The target is the anti-bacteriophage protein A/HamA C-terminal domain-containing protein from Pseudomonadota: MDGVIFKQTGQYAVCCVENFSDELKTTIRDNLTRICHGADLASRSSIMFKYAATLKSFWDRYSTKEDKTRIGMLGELLAHVIILKKLDSFDVISPFFNMEEKHIRKGFDLVLYESASNEVWITEVKSGGAGTRTSCAATSALLAKARDDLKGRLAEAETNHWHNAINAAQKSINESKGYKESVLEILGLEGDNAYLNTAVASDNNVVLVSALFNDATRKVEEKTVEHFTNKLIANPIFKTVLVLSLQKGTLQKLEDFLRTEAGC

The starting binder, our first reference, is an 88-residue minibinder: GEPEELEIDVNITITVDDGEDADKELDEKVAKAYEKVLKEYKGEPDARFPIDLIVKRRDVETGEEETIEFMLMYTREELEEFIAELKS

A model of the two together, with the target as the first chain:
């Protein structure tokens, strides 16, 4: 993908959006409805599930949020796009839009399915700038926060996020895929474990994502992401981990694109 | 007096039965609901106002409902244009 540098090495990947290219813009346009509503709704003919209406819904939700939430929404959107286009072993089985309340999301950030292994992967995305820190220090902090927050959530007796994941999978998985029942069974067992207070983080495959929005000429170094990943492998918290470092320059170009496309 | 409030809290809930005509029914019901909002709107012509739209898609065999939430902000002109699109 033009303007996007992506390299995966085993259990980690490093991605830098060096340019907000026309190809990346087209990718967002072509996939926004699927990302926001899931594959089933995206296939519908209602004007409500077309690109223009979906984008306006995204922008109107986005424009009412404080800066911290806005950065999180854009980082999560970027994560959806990159996972969809670069991690082809996964299907994204969760929509960006939360359907229970006015919030964008109440469950996990993303839920992925890997058909080759018949396994579900739970994703946590942490987004931010560097402030006065180096790109590597800021990325390590984002990944550590994703790790710690997801460790806590996966061990909770609370069933809400598993219920949300089940509902999301029902809406997002096209029946033609043939794996919908397997996913629902896996998620149901996880919900049962939470209900019975037997859930542990080590039962789950996870993707930890950092979305760093800073001066992209100050690249996140591969060795920093490798070091973080190797520490997780050496001292396991989860069943299996994939670490994804995303970096993009200014939020402004992505924000300007979405605003203009929404007619704002 | 109190400061004039420019924000309109519009809450719309629409239920459609899932089936062959569900998408057309949805667009028609949304268009009708939005036309009612325009008829009753008394705010400034150029102000944006929020609409909370909740769509419930009901499976007729099981009675189960899928909820889809939209929070959308329109000027009067933008809402008129969107209604025209829904009717096309």

The site includes the target's Arg44–Phe49 loop, which meets both binder helices, and a helical stretch from Ala53 to Arg61, which meets the binder's third strand. All structures here are models, and every gain, loss or tie in binding is computed, not measured. Edited residues are always the binder's; the partners they touch are the target's.

## Positions 27, 52 and 82

Is a mutant with glutamate in place of Asp27, glycine in place of Asp52 and arginine in place of Phe82 predicted to bind more tightly, and so worth synthesizing? Asp27, in the first helix, hydrogen-bonds to Ser46 and Ile47. Asp52, in the second strand, pairs with Lys102, and Phe82, in the second helix, rests on Ile47, Met48 and Ala53.

No, predicted binding is far worse, with no reliable placement. Putting a charge against that greasy patch is one plausible cause.

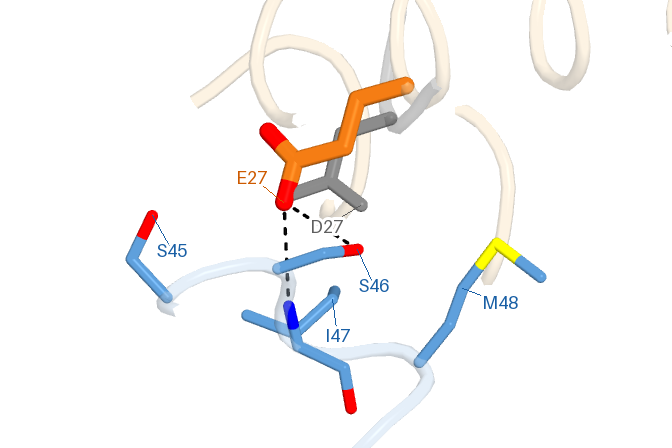
Glutamate (orange) in place of Asp27 (gray), near the target's Ser46 and Ile47 (blue). Dashes in these pictures mark polar contacts in a single prediction; the text goes by what most predictions agree on, which may be fewer bonds.

## Positions 27, 57 and 85

Is predicted binding stronger or weaker with proline in place of Asp27, leucine in place of Arg57 and valine in place of Glu85? Asp27 holds the target loop, second-strand Arg57 pairs with Asp40 but sits near Arg44, and second-helix Glu85 touches Ile47.

Weaker, by prediction, and the docking is uncertain. Proline cannot reproduce aspartate's hydrogen bonds and may distort the helix.

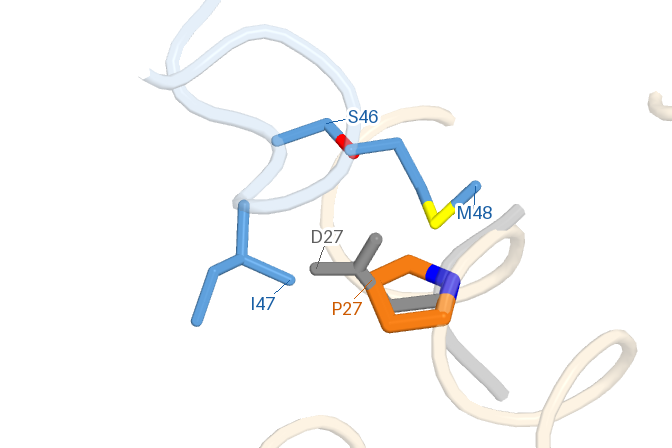
Proline in place of Asp27, near the target's Ser46, Ile47 and Met48.

## Positions 57, 69 and 71

Does computed recognition improve with isoleucine in place of Arg57, asparagine in place of Glu69 and phenylalanine in place of Met71? Arg57 lies between Asp40 and Arg44. On the third strand, Glu69's backbone bonds to Arg61, while Met71 only grazes the target helix.

Yes, predicted recognition improves greatly, making this the reference. Phe71 covers Asp60, Arg61 and Thr64, Ile57 leans on Arg44, and Asn69 keeps the backbone bond. Fuller packing and relief of charge repulsion may both contribute.

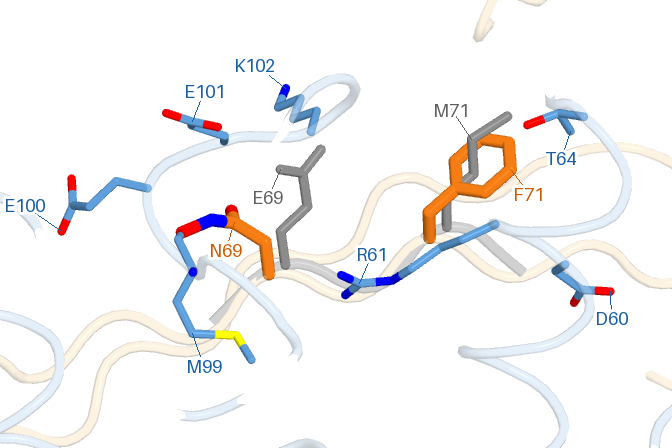
Phenylalanine in place of Met71 and asparagine in place of Glu69, near the target's Asp60, Arg61 and Thr64.

## Positions 4, 18 and 66

Is the binder expected to hold tighter with aspartate in place of Glu4, asparagine in place of Asp18 and aspartate in place of Glu66? Among the loop residues, Glu4 has no lasting contact and Asp18 pairs with Arg44. Third-strand Glu66 touches Leu41 and Lys171, close to negative Asp40.

Seemingly not; the modelled grip stays similar. Asn18 still hydrogen-bonds to Arg44, and Asp66 withdraws, perhaps shedding repulsion along with packing.

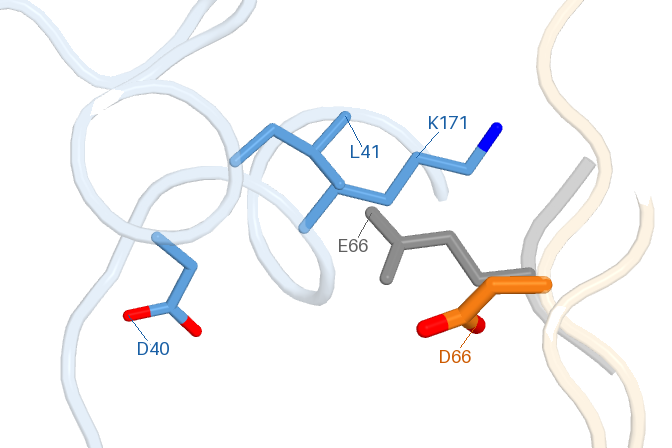
Aspartate in place of Glu66, near the target's Asp40, Leu41 and Lys171.

## Positions 5, 23 and 66

Does modelled binding beat the reference with aspartate in place of Glu5, leucine in place of Asp23 and serine in place of Glu66? Glu5 is uninvolved and Glu66 touches Leu41 and Lys171. First-helix Asp23 pairs with Arg44 and hydrogen-bonds to Ser45.

No, predicted binding declines sharply. The binder shifts, and none of the new residues keeps a steady contact. Since shortening residue 66 was just tolerated, losing Asp23's polar bonds is the likelier cause.

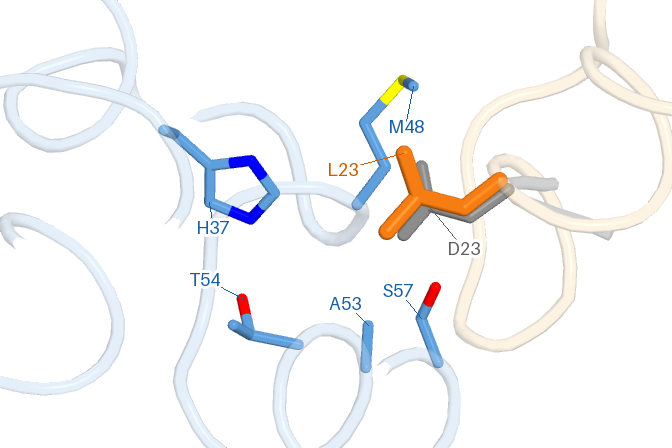
Leucine in place of Asp23, with the old binder overlaid on the new pose, near the target's His37, Met48 and Ala53.

## Positions 66, 68 and 72

Is it worth making the mutant with glutamine in place of Glu66, serine in place of Ile68 and glutamine in place of Leu72? Along the third strand, Glu66 neighbors Asp40, Ile68 touches Leu41 and Phe49, and Leu72 touches Lys56 and Ser57.

Likely yes: predicted binding is better, and this becomes the reference. Gln66 hydrogen-bonds to Ser172 and Asn174, Ser68 to His37, and Gln72 to Ala53's backbone. Neutral polar groups seem to suit this surface, though the credit is shared.

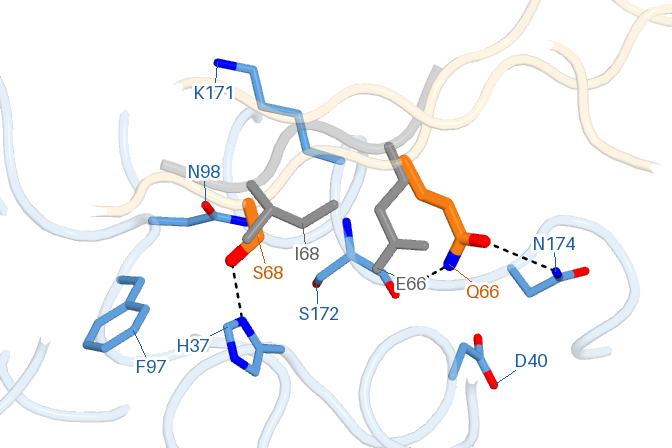
Glutamine in place of Glu66 and serine in place of Ile68, with the old binder overlaid on the new pose, near the target's His37, Ser172 and Asn174.

## Positions 71, 72 and 73

Is computed binding stronger or weaker with leucine in place of Phe71, tyrosine in place of Gln72 and isoleucine in place of Met73? Phe71 covers Asp60, Arg61, Thr64 and His103, Gln72 bonds to Ala53, and Met73's backbone bonds to Lys56 and Asp60.

Neither; the predictions are about equal. Leu71 covers less, but Tyr72 keeps the Ala53 bond and reaches Met48, possibly compensating. Ile73 preserves the backbone bonds.

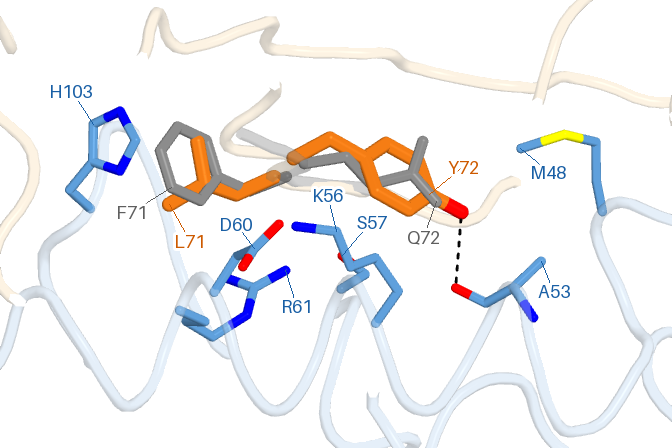
Leucine in place of Phe71 and tyrosine in place of Gln72, near the target's Met48, Ala53 and Arg61.

## Positions 64, 73 and 74

Is predicted recognition better with asparagine in place of Glu64, isoleucine in place of Met73 and phenylalanine in place of Tyr74? On the third strand, Glu64 pairs with Lys180 beside negative Glu175, Met73 touches Asp60, and Tyr74 touches Lys56.

No, computed recognition is unaffected. Asn64 trades both attraction and repulsion for a hydrogen bond to Glu175, and the other two keep their partners.

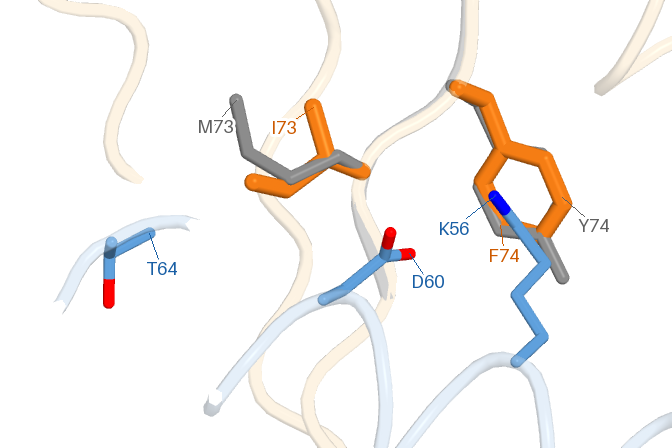
Isoleucine in place of Met73 and phenylalanine in place of Tyr74, near the target's Lys56 and Asp60.

## Positions 52, 65 and 72

Does the modelled grip tighten with threonine in place of Asp52, glutamine in place of Glu65 and tyrosine in place of Gln72? Asp52 now bonds to His103, third-strand Glu65 brushes Gln170 and Lys171, and Gln72 bonds to Ala53.

Apparently not; it is predicted to stay similar. Thr52 lets go, Gln65 remains marginal, and Tyr72 again keeps the Ala53 bond. The His103 bond looks dispensable.

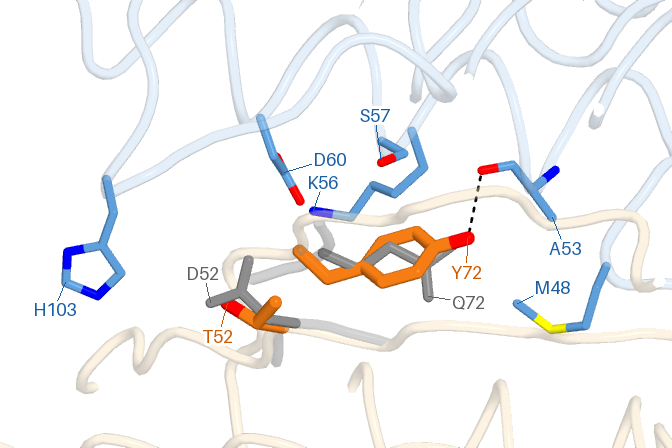
Tyrosine in place of Gln72 and threonine in place of Asp52, near the target's Met48, Ala53 and His103.

## Positions 26, 57 and 71

Has computed binding improved with isoleucine in place of Leu26, lysine in place of Ile57 and glutamine in place of Phe71? First-helix Leu26 touches Phe49, Ile57 touches Arg44, and Phe71 lies across the target helix.

No, predicted binding falls steeply, with no dependable pose. Lysine may restore repulsion with Arg44, and glutamine may pack poorly.

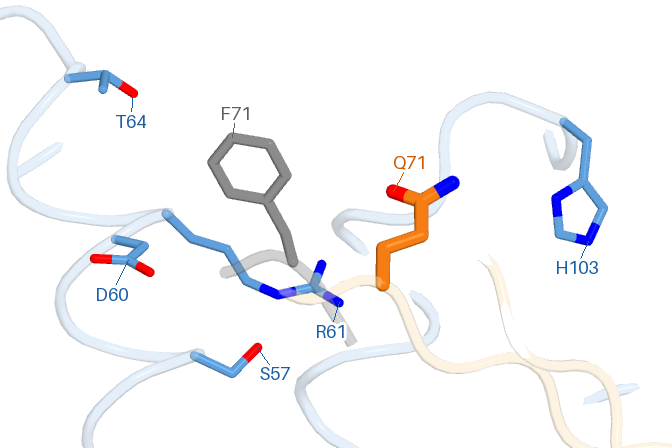
Glutamine in place of Phe71, near the target's Asp60, Arg61 and Thr64.

## Positions 38, 64 and 71

Would alanine in place of Leu38, aspartate in place of Glu64 and histidine in place of Phe71 merit synthesis? First-helix Leu38 has no steady partner, Glu64 pairs with Lys180, and Phe71 spans Asp60 to Thr64.

Probably not; predicted binding looks unchanged. Asp64 keeps the salt bridge, and His71 still covers Asp60 and Arg61, suggesting another flat ring can serve.

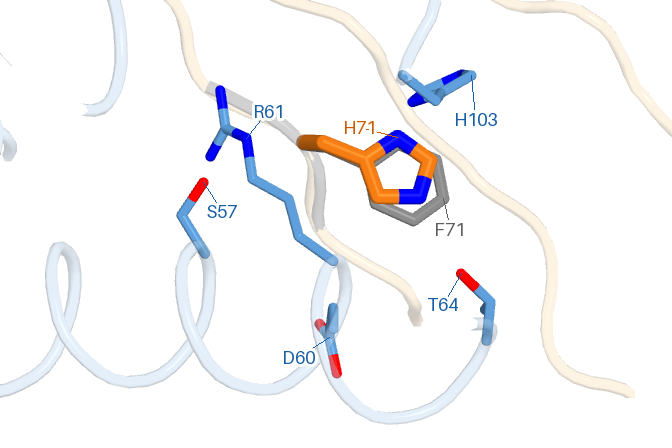
Histidine in place of Phe71, near the target's Ser57, Asp60 and Arg61.

## Positions 23, 26 and 86

Is the expected binding stronger or weaker with glutamate in place of Asp23, methionine in place of Leu26 and tyrosine in place of Leu86? Asp23 bonds to Arg44 and Ser45, Leu26 touches Phe49, and second-helix Leu86 touches Ile47.

Much weaker in the model, and the binder moves. Met26 adds Met48, but Tyr86 scarcely reaches Ile47. Glu23 keeps the salt bridge yet loses Ser45, so charge alone may not suffice.

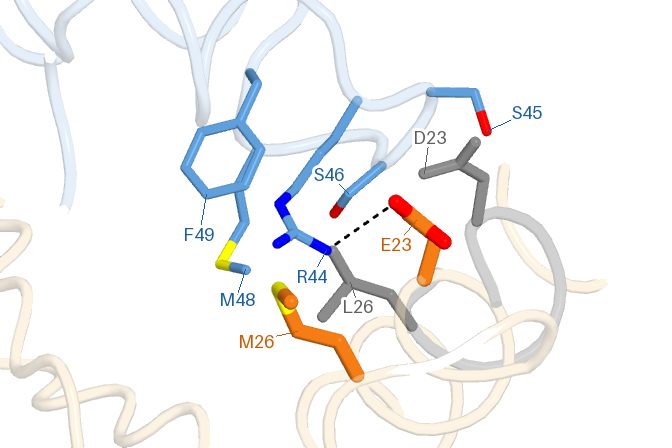
Glutamate in place of Asp23 and methionine in place of Leu26, near the target's Arg44, Ser45 and Phe49.

## Positions 67, 69 and 74

Do valine in place of Thr67, glutamate in place of Asn69 and phenylalanine in place of Tyr74 improve modelled recognition? Third-strand Thr67 bonds to Lys171 and Asn98, Asn69 to Arg61 and Asn98, and Tyr74 touches Lys56.

No, predicted recognition holds level. The Asn98 bonds vanish and Phe74 stays on Lys56. Backbone bonds to Lys171 and Arg61 persist and one forms with Phe97, which may explain the tolerance.

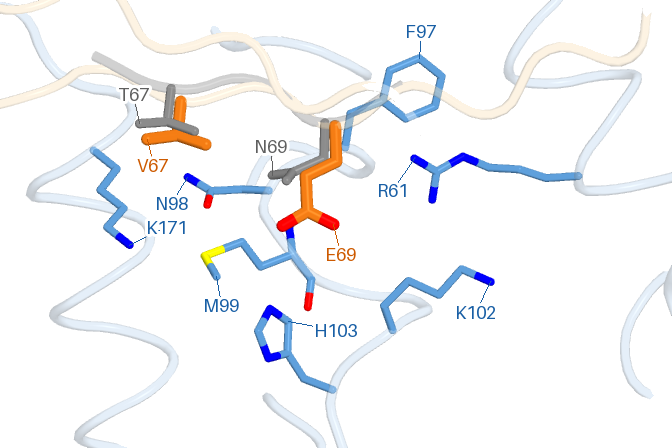
Glutamate in place of Asn69 and valine in place of Thr67, near the target's Arg61, Phe97 and Lys171.

## Positions 68, 71 and 72

Is the computed hold firmer with isoleucine in place of Ser68, isoleucine in place of Phe71 and leucine in place of Gln72? Ser68 bonds to His37, Phe71 covers the target helix, and Gln72 bonds to Ala53.

Seemingly not; the predicted grip loosens. Ile68 and Leu72 regain their original packing without those hydrogen bonds, and Ile71 makes only glancing contact, perhaps because it branches so near the backbone.

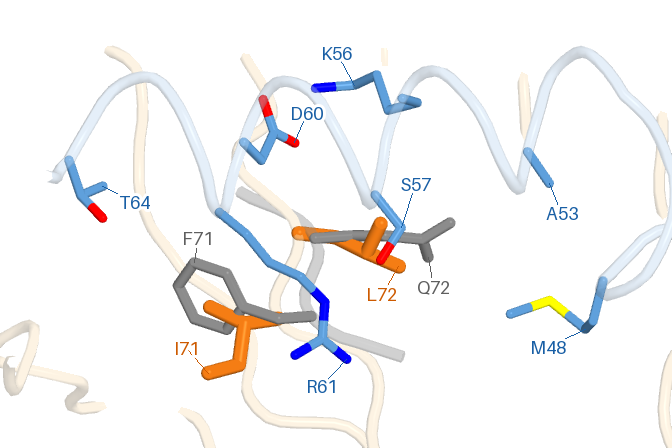
Isoleucine in place of Phe71 and leucine in place of Gln72, near the target's Ala53, Lys56 and Arg61.

## Positions 27, 71 and 72

Is the reference bettered by alanine in place of Asp27, lysine in place of Phe71 and glutamate in place of Gln72? Asp27 bonds to Ser46 and Ile47, Phe71 lies against Arg61, and Gln72 bonds to Ala53.

No, computed binding drops a long way, leaving no trustworthy pose. Alanine lacks Asp27's bonding group, lysine may repel Arg61, and glutamate cannot normally donate a hydrogen bond.

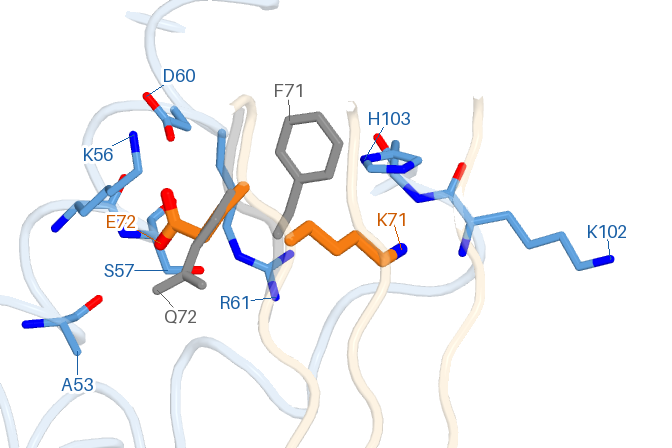
Lysine in place of Phe71 and glutamate in place of Gln72, overlaid on the earlier pose, near the target's Ala53, Lys56 and Arg61.

## Positions 23, 30 and 86

Should we synthesize the mutant with glutamate in place of Asp23, isoleucine in place of Val30 and methionine in place of Leu86? Asp23 bonds to Arg44 and Ser45, first-helix Val30 touches Met48, and Leu86 touches Ile47.

No, it is predicted to bind far worse. Ile30 and Met86 keep their partners, but Glu23 again misses the Ser45 hydrogen bonds, probably because it is too long.

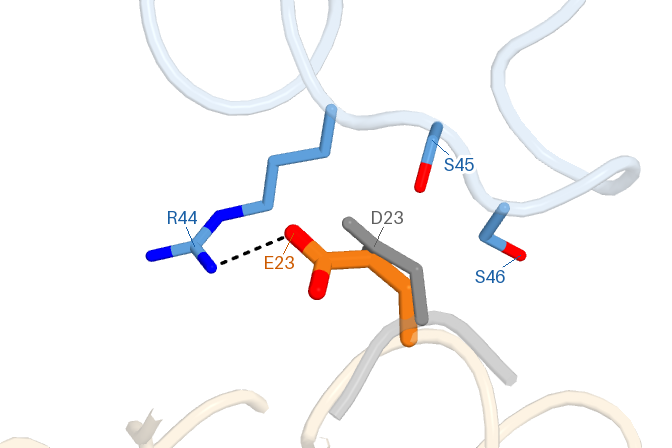
Glutamate in place of Asp23, near the target's Arg44, Ser45 and Ser46.

## What this target wants

The best design, predicted to bind far better than the start, carries Ile57, Gln66, Ser68, Asn69, Phe71 and Gln72: GEPEELEIDVNITITVDDGEDADKELDEKVAKAYEKVLKEYKGEPDARFPIDLIVKIRDVETGEEQTSNFFQMYTREELEEFIAELKS

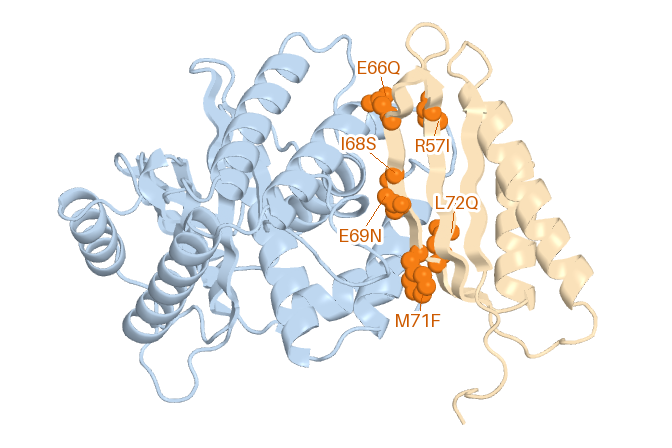
The final complex, target in pale blue and binder in pale orange, with changed side chains as orange spheres.

The predictions favor aspartate at binder positions 23 and 27, hydrogen-bonded to the target's Ser45–Ile47 stretch. Every mutant altering either fared worse, though always alongside other edits. Around them, the binder's hydrophobic Leu26, Val30, Phe70, Phe82 and Leu86 cover the target's Ile47, Met48 and Phe49.

On the binder's third strand, the predictions favor intact backbone bonds, neutral hydrogen-bonding side chains at 66, 68 and 72, and phenylalanine at 71, where leucine or histidine also seems to serve. Positions 64, 67, 69, 73 and 74 look more forgiving. The models argue against lengthening either key aspartate, putting charge at 82, or placing positive residues at 57 and 71, beside the target's Arg44 and Arg61.